Client: An arginine projects from a strand of my target, beside a hydrophobic patch and a helix. The target is a DUF1330 domain-containing protein from Myxococcia, and the binder is an antibody Fv.

Target sequence: MPTYLSAIITVKNPEKLKEYISQVPATMAPFGATLVFRGKVHTVLNGEEKHHIEAVFSFESAAKIEAWYQSDAYQSLIPVRDEGANMTISILEGF

Starting binder: VH: EVKLVESGPELKKPGETVKISCKASGFKFTYDKVNWVKQAPGKGLKWMGWILVDLELDTYADDFKGRFAFSLETSASTAYLQINNLKNEDTATYFCARNGALSTYFDYWGQGTTLTVSS VL: DIVMTQAPATLSVTPGDRVSLSCRASQSVSYVLYWYQQKSHESPRLLLKYISELASGIPSRFSGSGSGSDFTLTINSVEPEDVGMYYCQNSKSQFWTFGGGTKLEIK

Modelled complex:
């Protein structure tokens, strides 16, 4: 069953976001993540524009995503994440 | 065949500007980082920084903040390194190297561009 | 920045020897430790990723080990084509660094 990590990102501080983004791949490597898609919001067709970037990653399972999120490596990046952006991070299960 | 192809050798004088290109052949840059690595004659490898293709973000190592600029021509899958106000110490071979979206190792390397800066 | 120190600077060997190259980090790094080979007048190529995983097309005589801040590249039986420079690299922080390199040469 495909399992996805979804991130919806509103940029607060571009330099801090860059610092976060540069280090996230190293935290994901032990958990076998694959980047499915990342893009910038181009045009809002309906609703309010509250975010700038959307990203989706694929993992083998929700347990892998939870283990990654709770890892010391990722947890150590949360302060710089929160300085750089407001993020909604979700686990999605495909049908 | 998948590879990175850099522009040819450059001979310059101090104060001039050079722009080195790095083109993906057999694939296109998407979520990649394109890195630049300096190797002065007889010396080791020195990471200069990267440019992230999809988000248009770049990072420079401390020694390369200022006269060095990374850029992209995404439609041509080409990255550029520009060096302004050239100095003799810029004499080196410059490699481009890429890492994938979630990796931090360099799996593809350009052949290197030799730059000689002399009076 | 994390300083990567490689030893020895030069290693002179006889074909068939088992040799080890050291890489030490100034602080503990995660498993994001990689090894590259650079033959004379060539671009570097990836040998090992994640401390011990062989890159595609790399002979099994190459192996890697270590953890924390101390890492080793081992060549079980050196062949003449293994002559060249060997570099370690870490990507623990937002600023990536190479070691100074070890030159492998044949006696």
């Amino acid at each position: 069953m495909p399992t996805y990590l979804s991130a919806i990102i509103t940029v607060k501080n571009p330099e801090k976001l860059k610092e976060y983004i540069s280090q996230v791949p190293a935290t994901m490597a032990p958990f076998g993540a694959t980047l499915v898609f990342r893009g910038k919001v181009h045009t809002v067709l309906n609703g309010e524009e509250k975010h700038h970037i959307e990203a989706v990653f694929s993992f083998e399972s929700a347990a892998k995503i939870e283990a990654w999120y709770q890892s010391d490596a990722y947890q150590s990046l949360i302060p710089v994440r929160d300085e750089g952006a407001n993020m909604t991070i979700s686990i999605l299960e495909g049908f | 065949e998948v590879k990175l192809v850099e522009s040819g050798p450059e001979l310059k004088k101090p104060g001039e500007t050079v722009k080195i290109s790095c083109k993906a052949s057999g694939f296109k840059f998407t979520y990649d980082k394109v890195n630049w690595v300096k190797q002065a004659p007889g010396k080791g490898l020195k990471w200069m920084g990267w440019i992230l293709v999809d988000l248009e973000l770049d990072t420079y190592a401390d020694d390369f903040k200022g006269r060095f600029a990374f850029s992209l021509e995404t439609s041509a899958s080409t990255a550029y390194l520009q060096i302004n106000n050239l100095k003799n110490e810029d004499t080196a071979t410059y490699f481009c190297a890429r890492n994938g979206a979630l990796s931090t190792y360099f799996d593809y390397w350009g052949q290197g561009t030799t730059l000689t800066v002399s009076s | 920045d994390i300083v990567m120190t490689q030893a020895p600077a030069t290693l002179s060997v006889t074909p068939g020897d088992r040799v080890s190259l050291s890489c030490r980090a100034s602080q503990s790094v995660s498993y994001v430790l990689y090894w590259y080979q650079q033959k004379s007048h060539e671009s570097p190529r990836l040998l090992l990723k994640y401390i011990s995983e062989l890159a595609s097309g790399i002979p099994s005589r190459f192996s890697g080990s270590g953890s924390g801040s101390d890492f080793t590249l081992t060549i079980n039986s050196v062949e003449p084509e293994d002559v060249g420079m060997y570099y370690c690299q870490n990507s623990k922080s937002q600023f990536w660094t190479f070691g100074g390199g070890t030159k492998l040469e044949i006696k």

Consultant: All structures and binding effects discussed here are computed predictions, not laboratory measurements. Numbering runs sequentially along the binder's heavy chain (HC) and light chain (LC). Each candidate is compared with the parent sequence, meaning the best design so far.

Client: HC Asp54 forms a salt bridge with that arginine, target Arg38, and LC Tyr31 rests on target Pro30. Is HC D54E/LC Y31W beneficial, detrimental or neutral?

Consultant: Strongly detrimental, by prediction. The glutamate keeps the salt bridge and the tryptophan adds target Ala29, so the contacts don't explain the loss.

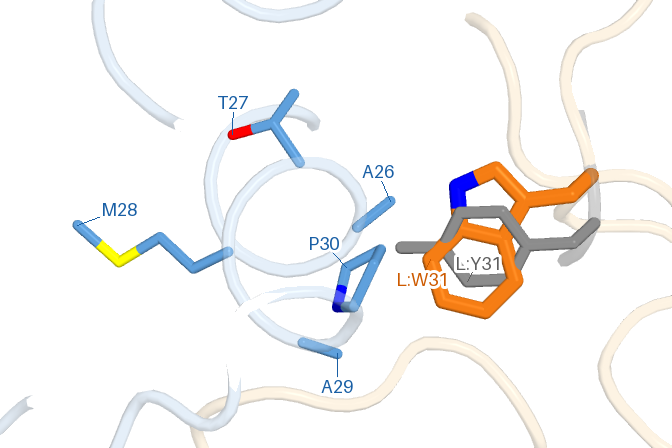
LC Y31W beside target Ala26 to Pro30, with the old side chain gray, the new one orange and the target blue. Throughout, dashed lines are the polar contacts of just the one model drawn; the discussion ignores those that don't recur across predictions.

Client: HC Tyr31 lies against target Leu35, Phe37 and Arg38. True or false: HC Y31D/D54E, which also alters the salt bridge partner, would boost affinity.

Consultant: False; predicted affinity falls sharply. No reliable binding arrangement emerges. Putting a charge against hydrophobic residues may be costly, but D54E could share the blame.

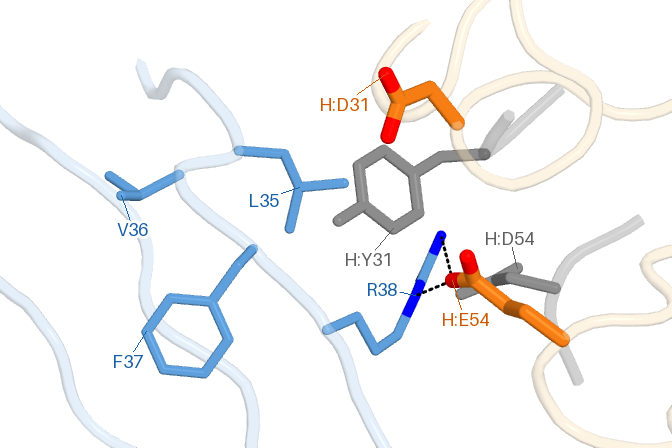
HC Y31D/D54E with target Leu35 to Arg38.

Client: HC Lys33 only grazes target Pro25, and LC Gln94 contacts target Glu19. Would HC K33F/LC Q94E count as affinity maturing?

Consultant: Yes, it matures predicted affinity and becomes the parent sequence. HC Phe33 settles against target Ile21, while LC Glu94 sits near the like charge of target Glu19. The hydrophobic contact plausibly outweighs that repulsion, though neither mutation is seen alone.

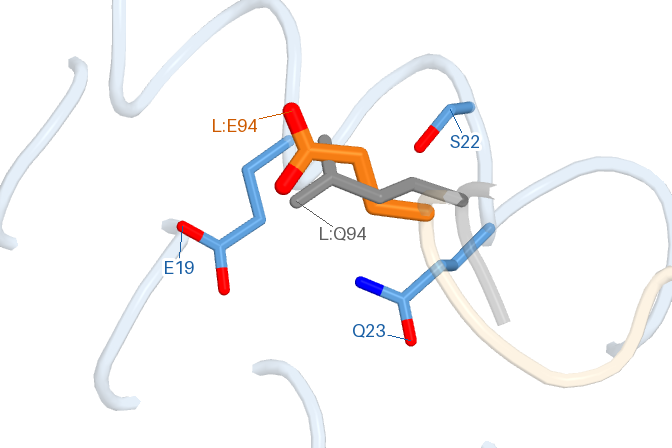
LC Q94E with target Glu19, Ser22 and Gln23.

Client: HC Asp58 now holds target Lys18 by a salt bridge and a backbone hydrogen bond, and HC Tyr31 still covers the strand. Does HC Y31L/D58N enhance binding?

Consultant: No, it greatly reduces modelled binding. The leucine reaches only target Leu35, and the neutral asparagine keeps the hydrogen bond without the salt bridge. Either loss could matter.

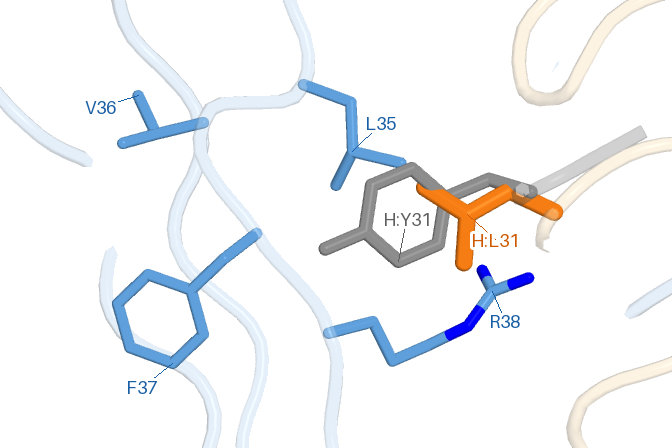
HC Y31L with target Leu35 to Arg38.

Client: HC Y31I/W50Y replaces that same tyrosine and a tryptophan touching target Ser22. Which label fits?

Consultant: Detrimental, by a wide predicted margin. HC Tyr50 hydrogen bonds to target Ser22 and touches Lys18, but HC Ile31 keeps only target Leu35, and the HC Asp58 salt bridge disappears. The new bond apparently cannot repay those losses.

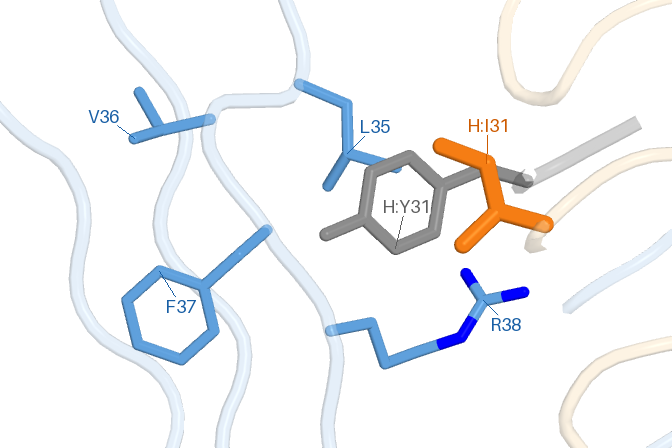
HC Y31I with target Leu35 to Arg38.

Client: HC Y31W/LC S91Y enlarges the ring on the strand and replaces a serine that brushes target Ala26. True or false: affinity rises.

Consultant: False; computed affinity drops steeply. HC Trp31 covers target Leu35, Val36 and Phe37 but misses Arg38. LC Tyr91 bonds to the backbone of target Ser22, while LC Val32 loses target Ala26 and HC Phe33 loses target Ile21. The added bulk may shift the fit.

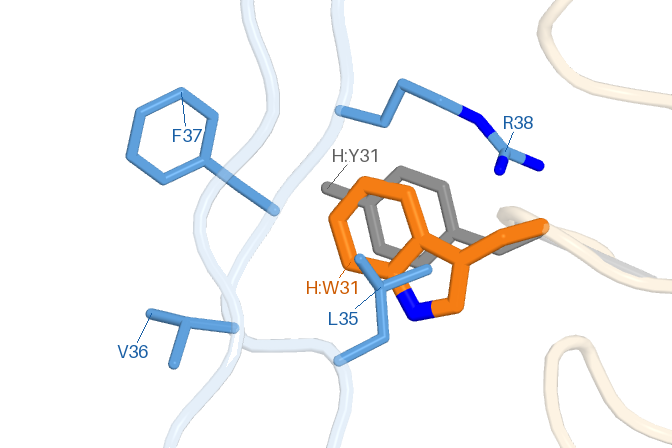
HC Y31W with target Leu35 to Arg38.

Client: HC Leu52 skims target Ile21 and Arg38, and HC Leu55 leans on target Arg38 and Ile53. Would HC L52I/L55F mature affinity?

Consultant: No, it erodes predicted affinity. Both positions keep their partners, although HC Leu102 loses target Met28. The local contacts offer no clear cause.

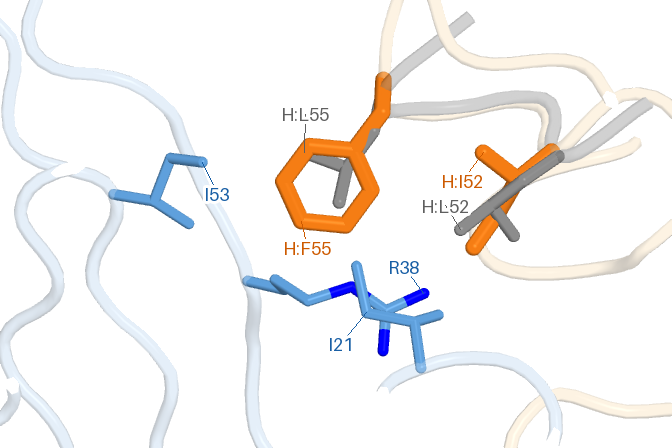
HC L52I/L55F with target Ile21, Arg38 and Ile53.

Client: In CDR-H3, HC Ala101 touches target Leu35, and HC Leu102 meets target Met28, Ala33, Thr34, Leu35 and Phe57. Does HC A101P/L102V enhance binding?

Consultant: Yes, it enhances predicted binding, and both mutations join the parent sequence. HC Pro101 keeps target Leu35, and HC Val102 retains just target Ala33 and Phe57. On the target helix, Pro25 gains HC Phe33, Ala26 gains LC Tyr31, and Ser22 gains LC Trp96. A stiffer, slimmer loop may let its neighbours seat better.

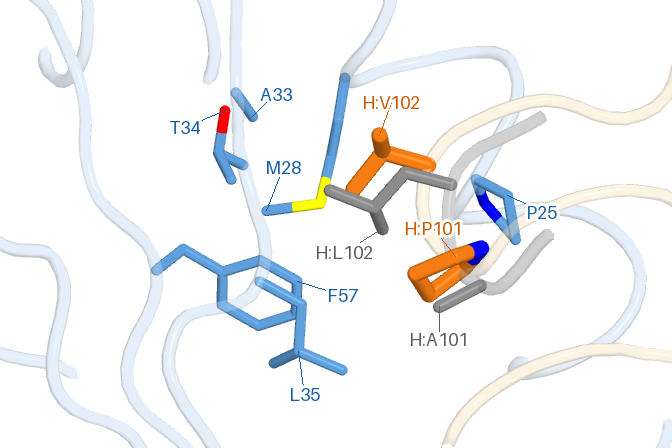
HC A101P/L102V with target Pro25, Met28, Ala33, Thr34, Leu35 and Phe57.

Client: HC Leu57 lies along target Lys18. LC Tyr31 contacts target Ala26 and Pro30, bonding to the alanine's backbone. How would you label HC L57Q/LC Y31I?

Consultant: Detrimental, as modelled. The glutamine scarcely reaches target Lys18, and the isoleucine keeps only target Pro30. Thinner packing on the helix and the missing hydrogen bond are likely reasons.

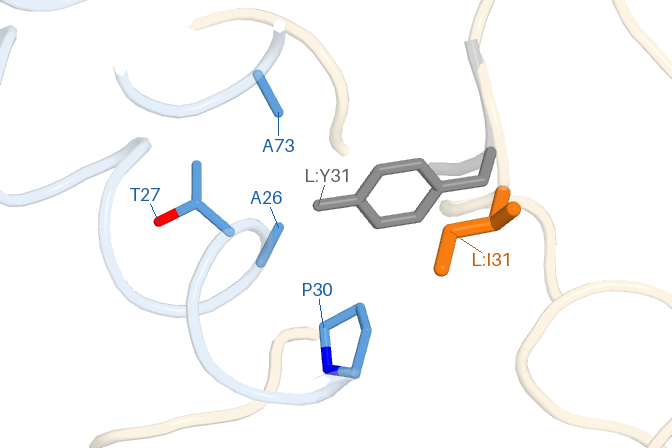
LC Y31I with target Ala26, Thr27, Pro30 and Ala73.

Client: HC Leu52 hardly reaches target Ile21 and Arg38, and LC Ser93 only skirts target Ser22 and Gln23. True or false: HC L52Y/LC S93Y boosts affinity.

Consultant: False; expected affinity is far lower. LC Tyr93 stays peripheral. HC Tyr52 engages target Ile21 and hydrogen bonds to Arg38, but HC Leu55 loses that arginine, which suggests crowding.

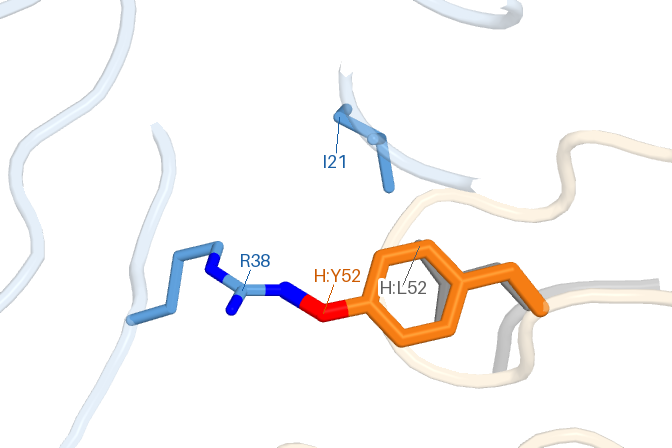
HC L52Y with target Ile21 and Arg38.

Client: HC Y31F/V102L removes the hydroxyl from the tyrosine on the strand and restores leucine where valine meets target Ala33 and Phe57. Is that affinity maturing?

Consultant: No, predicted affinity erodes. The phenylalanine keeps the tyrosine's partners and the leucine adds target Thr34, but HC Phe33 loses target Pro25 and LC Trp96 loses target Ser22. That fits the idea that valine helps seating, though the hydroxyl may also count.

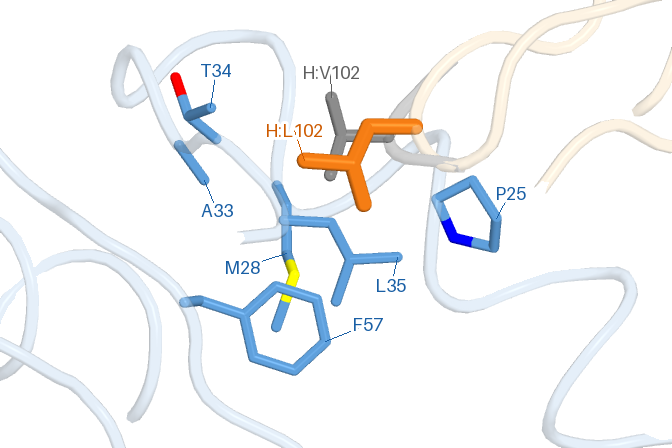
HC V102L with target Pro25, Met28, Ala33, Thr34, Leu35 and Phe57.

Client: LC Val32 sits against target Ala26, and LC Lys92 grazes target Gln23. Does LC V32A/K92R enhance binding?

Consultant: No, modelled binding is essentially unaltered, so the parent sequence stays. Both new side chains make only glancing contact. Looser packing at target Ala26 may be offset by gains elsewhere, including a hydrogen bond from LC Trp96 to the backbone of target Ser22.

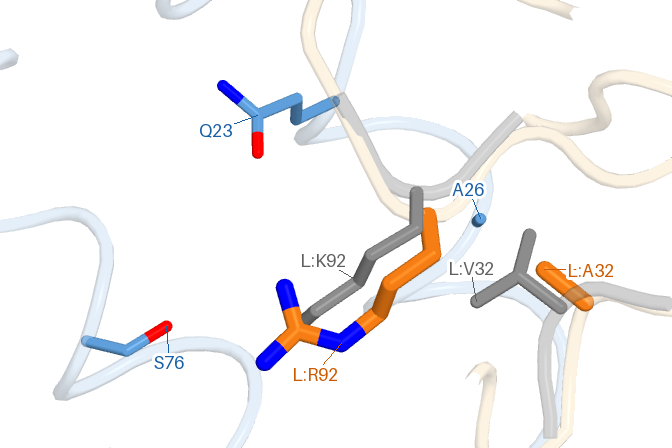
LC V32A/K92R with target Gln23, Ala26 and Ser76.

Client: HC Pro101 contacts target Leu35, and LC Ser93 remains at the edge of target Ser22 and Gln23. Choose a label for HC P101L/LC S93R.

Consultant: Heavily detrimental, in prediction. The leucine additionally reaches target Arg38 and Phe57, while LC Arg93 stays marginal. HC Phe33 loses target Pro25 and LC Tyr31 loses target Ala26, so a bulkier, less constrained loop may again sit poorly.

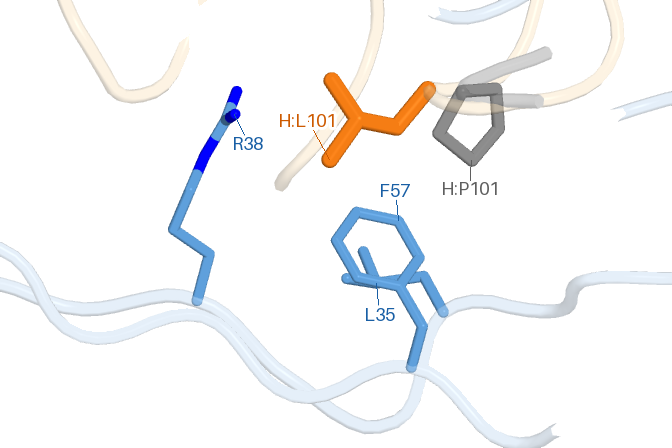
HC P101L with target Leu35, Arg38 and Phe57.

Client: HC Leu57 touches target Lys18, and LC Phe95 has no lasting target contact. True or false: HC L57F/LC F95H raises affinity.

Consultant: False; predicted affinity stays about level, and neither mutation is kept. HC Phe57 spreads over target Leu17, Lys18 and Ile21, while LC His95 remains unengaged. The contacts don't explain why wider coverage brings no gain.

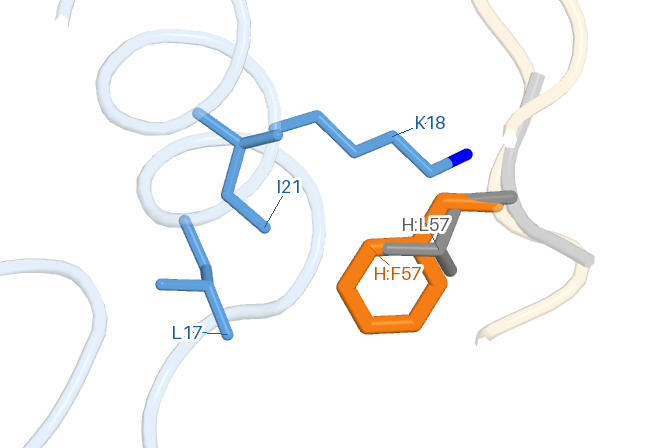
HC L57F with target Leu17, Lys18 and Ile21.

Client: HC L52Y/LC Y50F changes the leucine skimming target Ile21 and Arg38, plus a tyrosine resting on target Ala29. Would it mature affinity?

Consultant: No, computed affinity erodes severely. LC Phe50 keeps target Ala29. HC Tyr52 again bonds to target Arg38 as HC Leu55 loses it. The same pattern with a different companion mutation casts suspicion on L52Y, without isolating it.

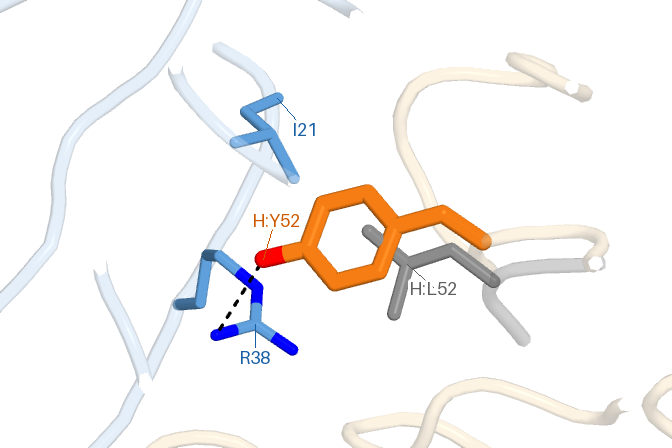
HC L52Y beside target Ile21 and Arg38.

Client: HC Asn99 makes no consistent target contact, and LC Val32 meets target Ala26. Does HC N99S/LC V32I enhance binding?

Consultant: Yes, predicted binding improves, making this candidate the parent sequence. LC Ile32 keeps target Ala26, and HC Ser99 stays unengaged. New backbone-to-backbone hydrogen bonds join HC Val102 to target Ala29 and HC Ser103 to target Pro25. The benefit seems indirect, with either mutation perhaps helping CDR-H3 settle.

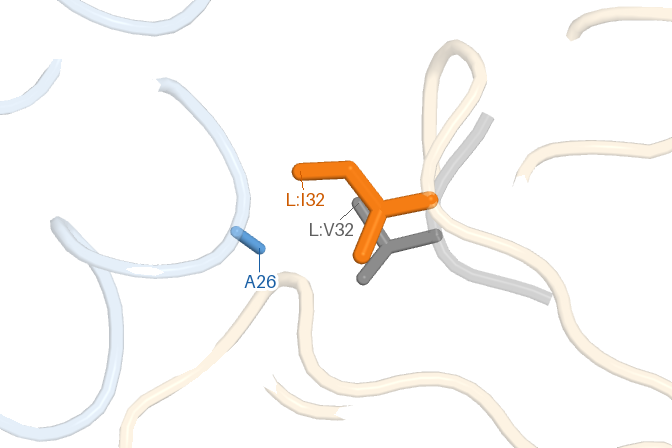
LC V32I with target Ala26.

Client: LC Tyr50 now spans target Ala26, Ala29 and Pro30 and bonds to the Ala26 backbone. HC Tyr31 remains on the strand. What label does HC Y31Q/LC Y50H get?

Consultant: Detrimental, by prediction. HC Gln31 keeps target Leu35 and makes a backbone hydrogen bond with Arg38, but loses Phe37. LC His50 barely reaches the helix. Both replacements probably give up useful ring surface.

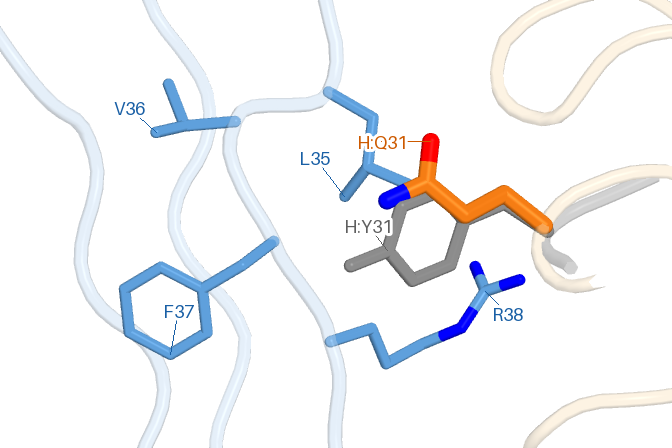
HC Y31Q with target Leu35 to Arg38.

Client: LC Tyr31 contacts target Pro30 and Ala73, and HC Tyr31 has its usual strand partners. True or false: HC Y31L/LC Y31M boosts affinity.

Consultant: False; expected affinity goes down. The leucine retains only target Leu35 and the methionine only target Pro30, while HC Val102 loses its bond to target Ala29. These side chains seem unable to span what the rings cover.

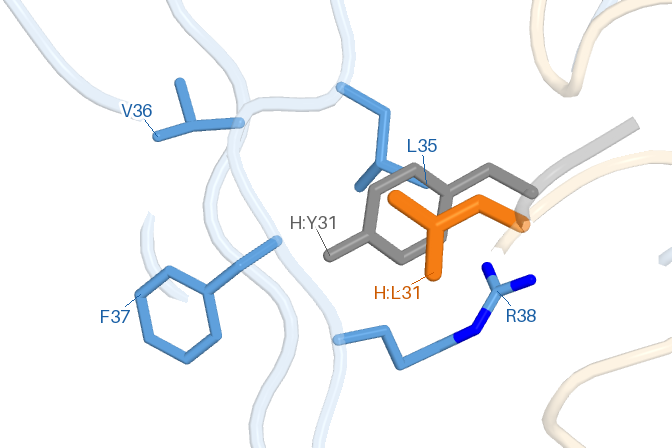
HC Y31L beside target Leu35 to Arg38.

Client: Which design is best overall?

Consultant: The one carrying HC K33F/N99S/A101P/L102V and LC V32I/Q94E. It is predicted to bind far better than the start, with a confidently modelled interface.

Final binder: VH: EVKLVESGPELKKPGETVKISCKASGFKFTYDFVNWVKQAPGKGLKWMGWILVDLELDTYADDFKGRFAFSLETSASTAYLQINNLKNEDTATYFCARSGPVSTYFDYWGQGTTLTVSS VL: DIVMTQAPATLSVTPGDRVSLSCRASQSVSYILYWYQQKSHESPRLLLKYISELASGIPSRFSGSGSGSDFTLTINSVEPEDVGMYYCQNSKSEFWTFGGGTKLEIK

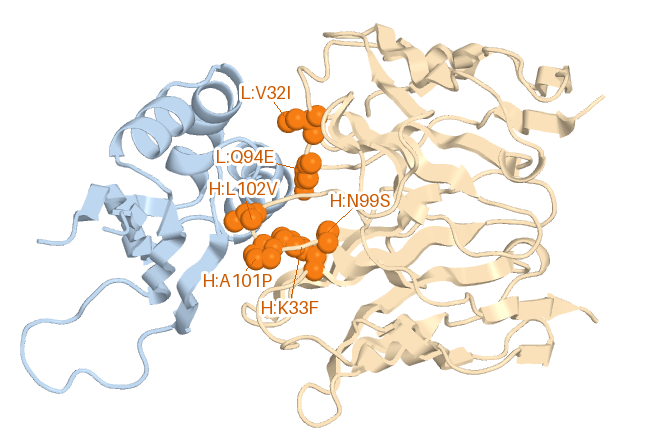
The whole final complex, with the target pale blue, the binder pale orange and side chains that differ from the start as orange spheres.

Client: What does this target want from a binder?

Consultant: The mutations come in pairs, so individual preferences are inferred. On the strand, the predictions favor tyrosine at HC 31, spanning target Leu35, Phe37 and Arg38; every candidate replacing it fares worse. Target Arg38 also takes a salt bridge from HC Asp54 and packing from HC Leu55. Compact HC Pro101 and Val102 suit the hydrophobic patch around target Leu35 and Phe57, with the loop's backbone bonding to target Pro25 and Ala29.

Along the helix, they favor aromatic rings: HC Phe33, HC Trp50 and LC Trp96 around target Ile21, Ser22 and Pro25, then LC Tyr50 and Tyr31 toward target Pro30. LC Ile32 covers target Ala26, while a hydrophobic residue at HC 57 and HC Asp58 meet target Lys18.

They disfavor tyrosine at HC 52, leucine at HC 101 or 102, and trading the interface tyrosines for aliphatic or smaller polar residues. Above all, they argue against bulk that gains a local contact while its neighbours lose theirs.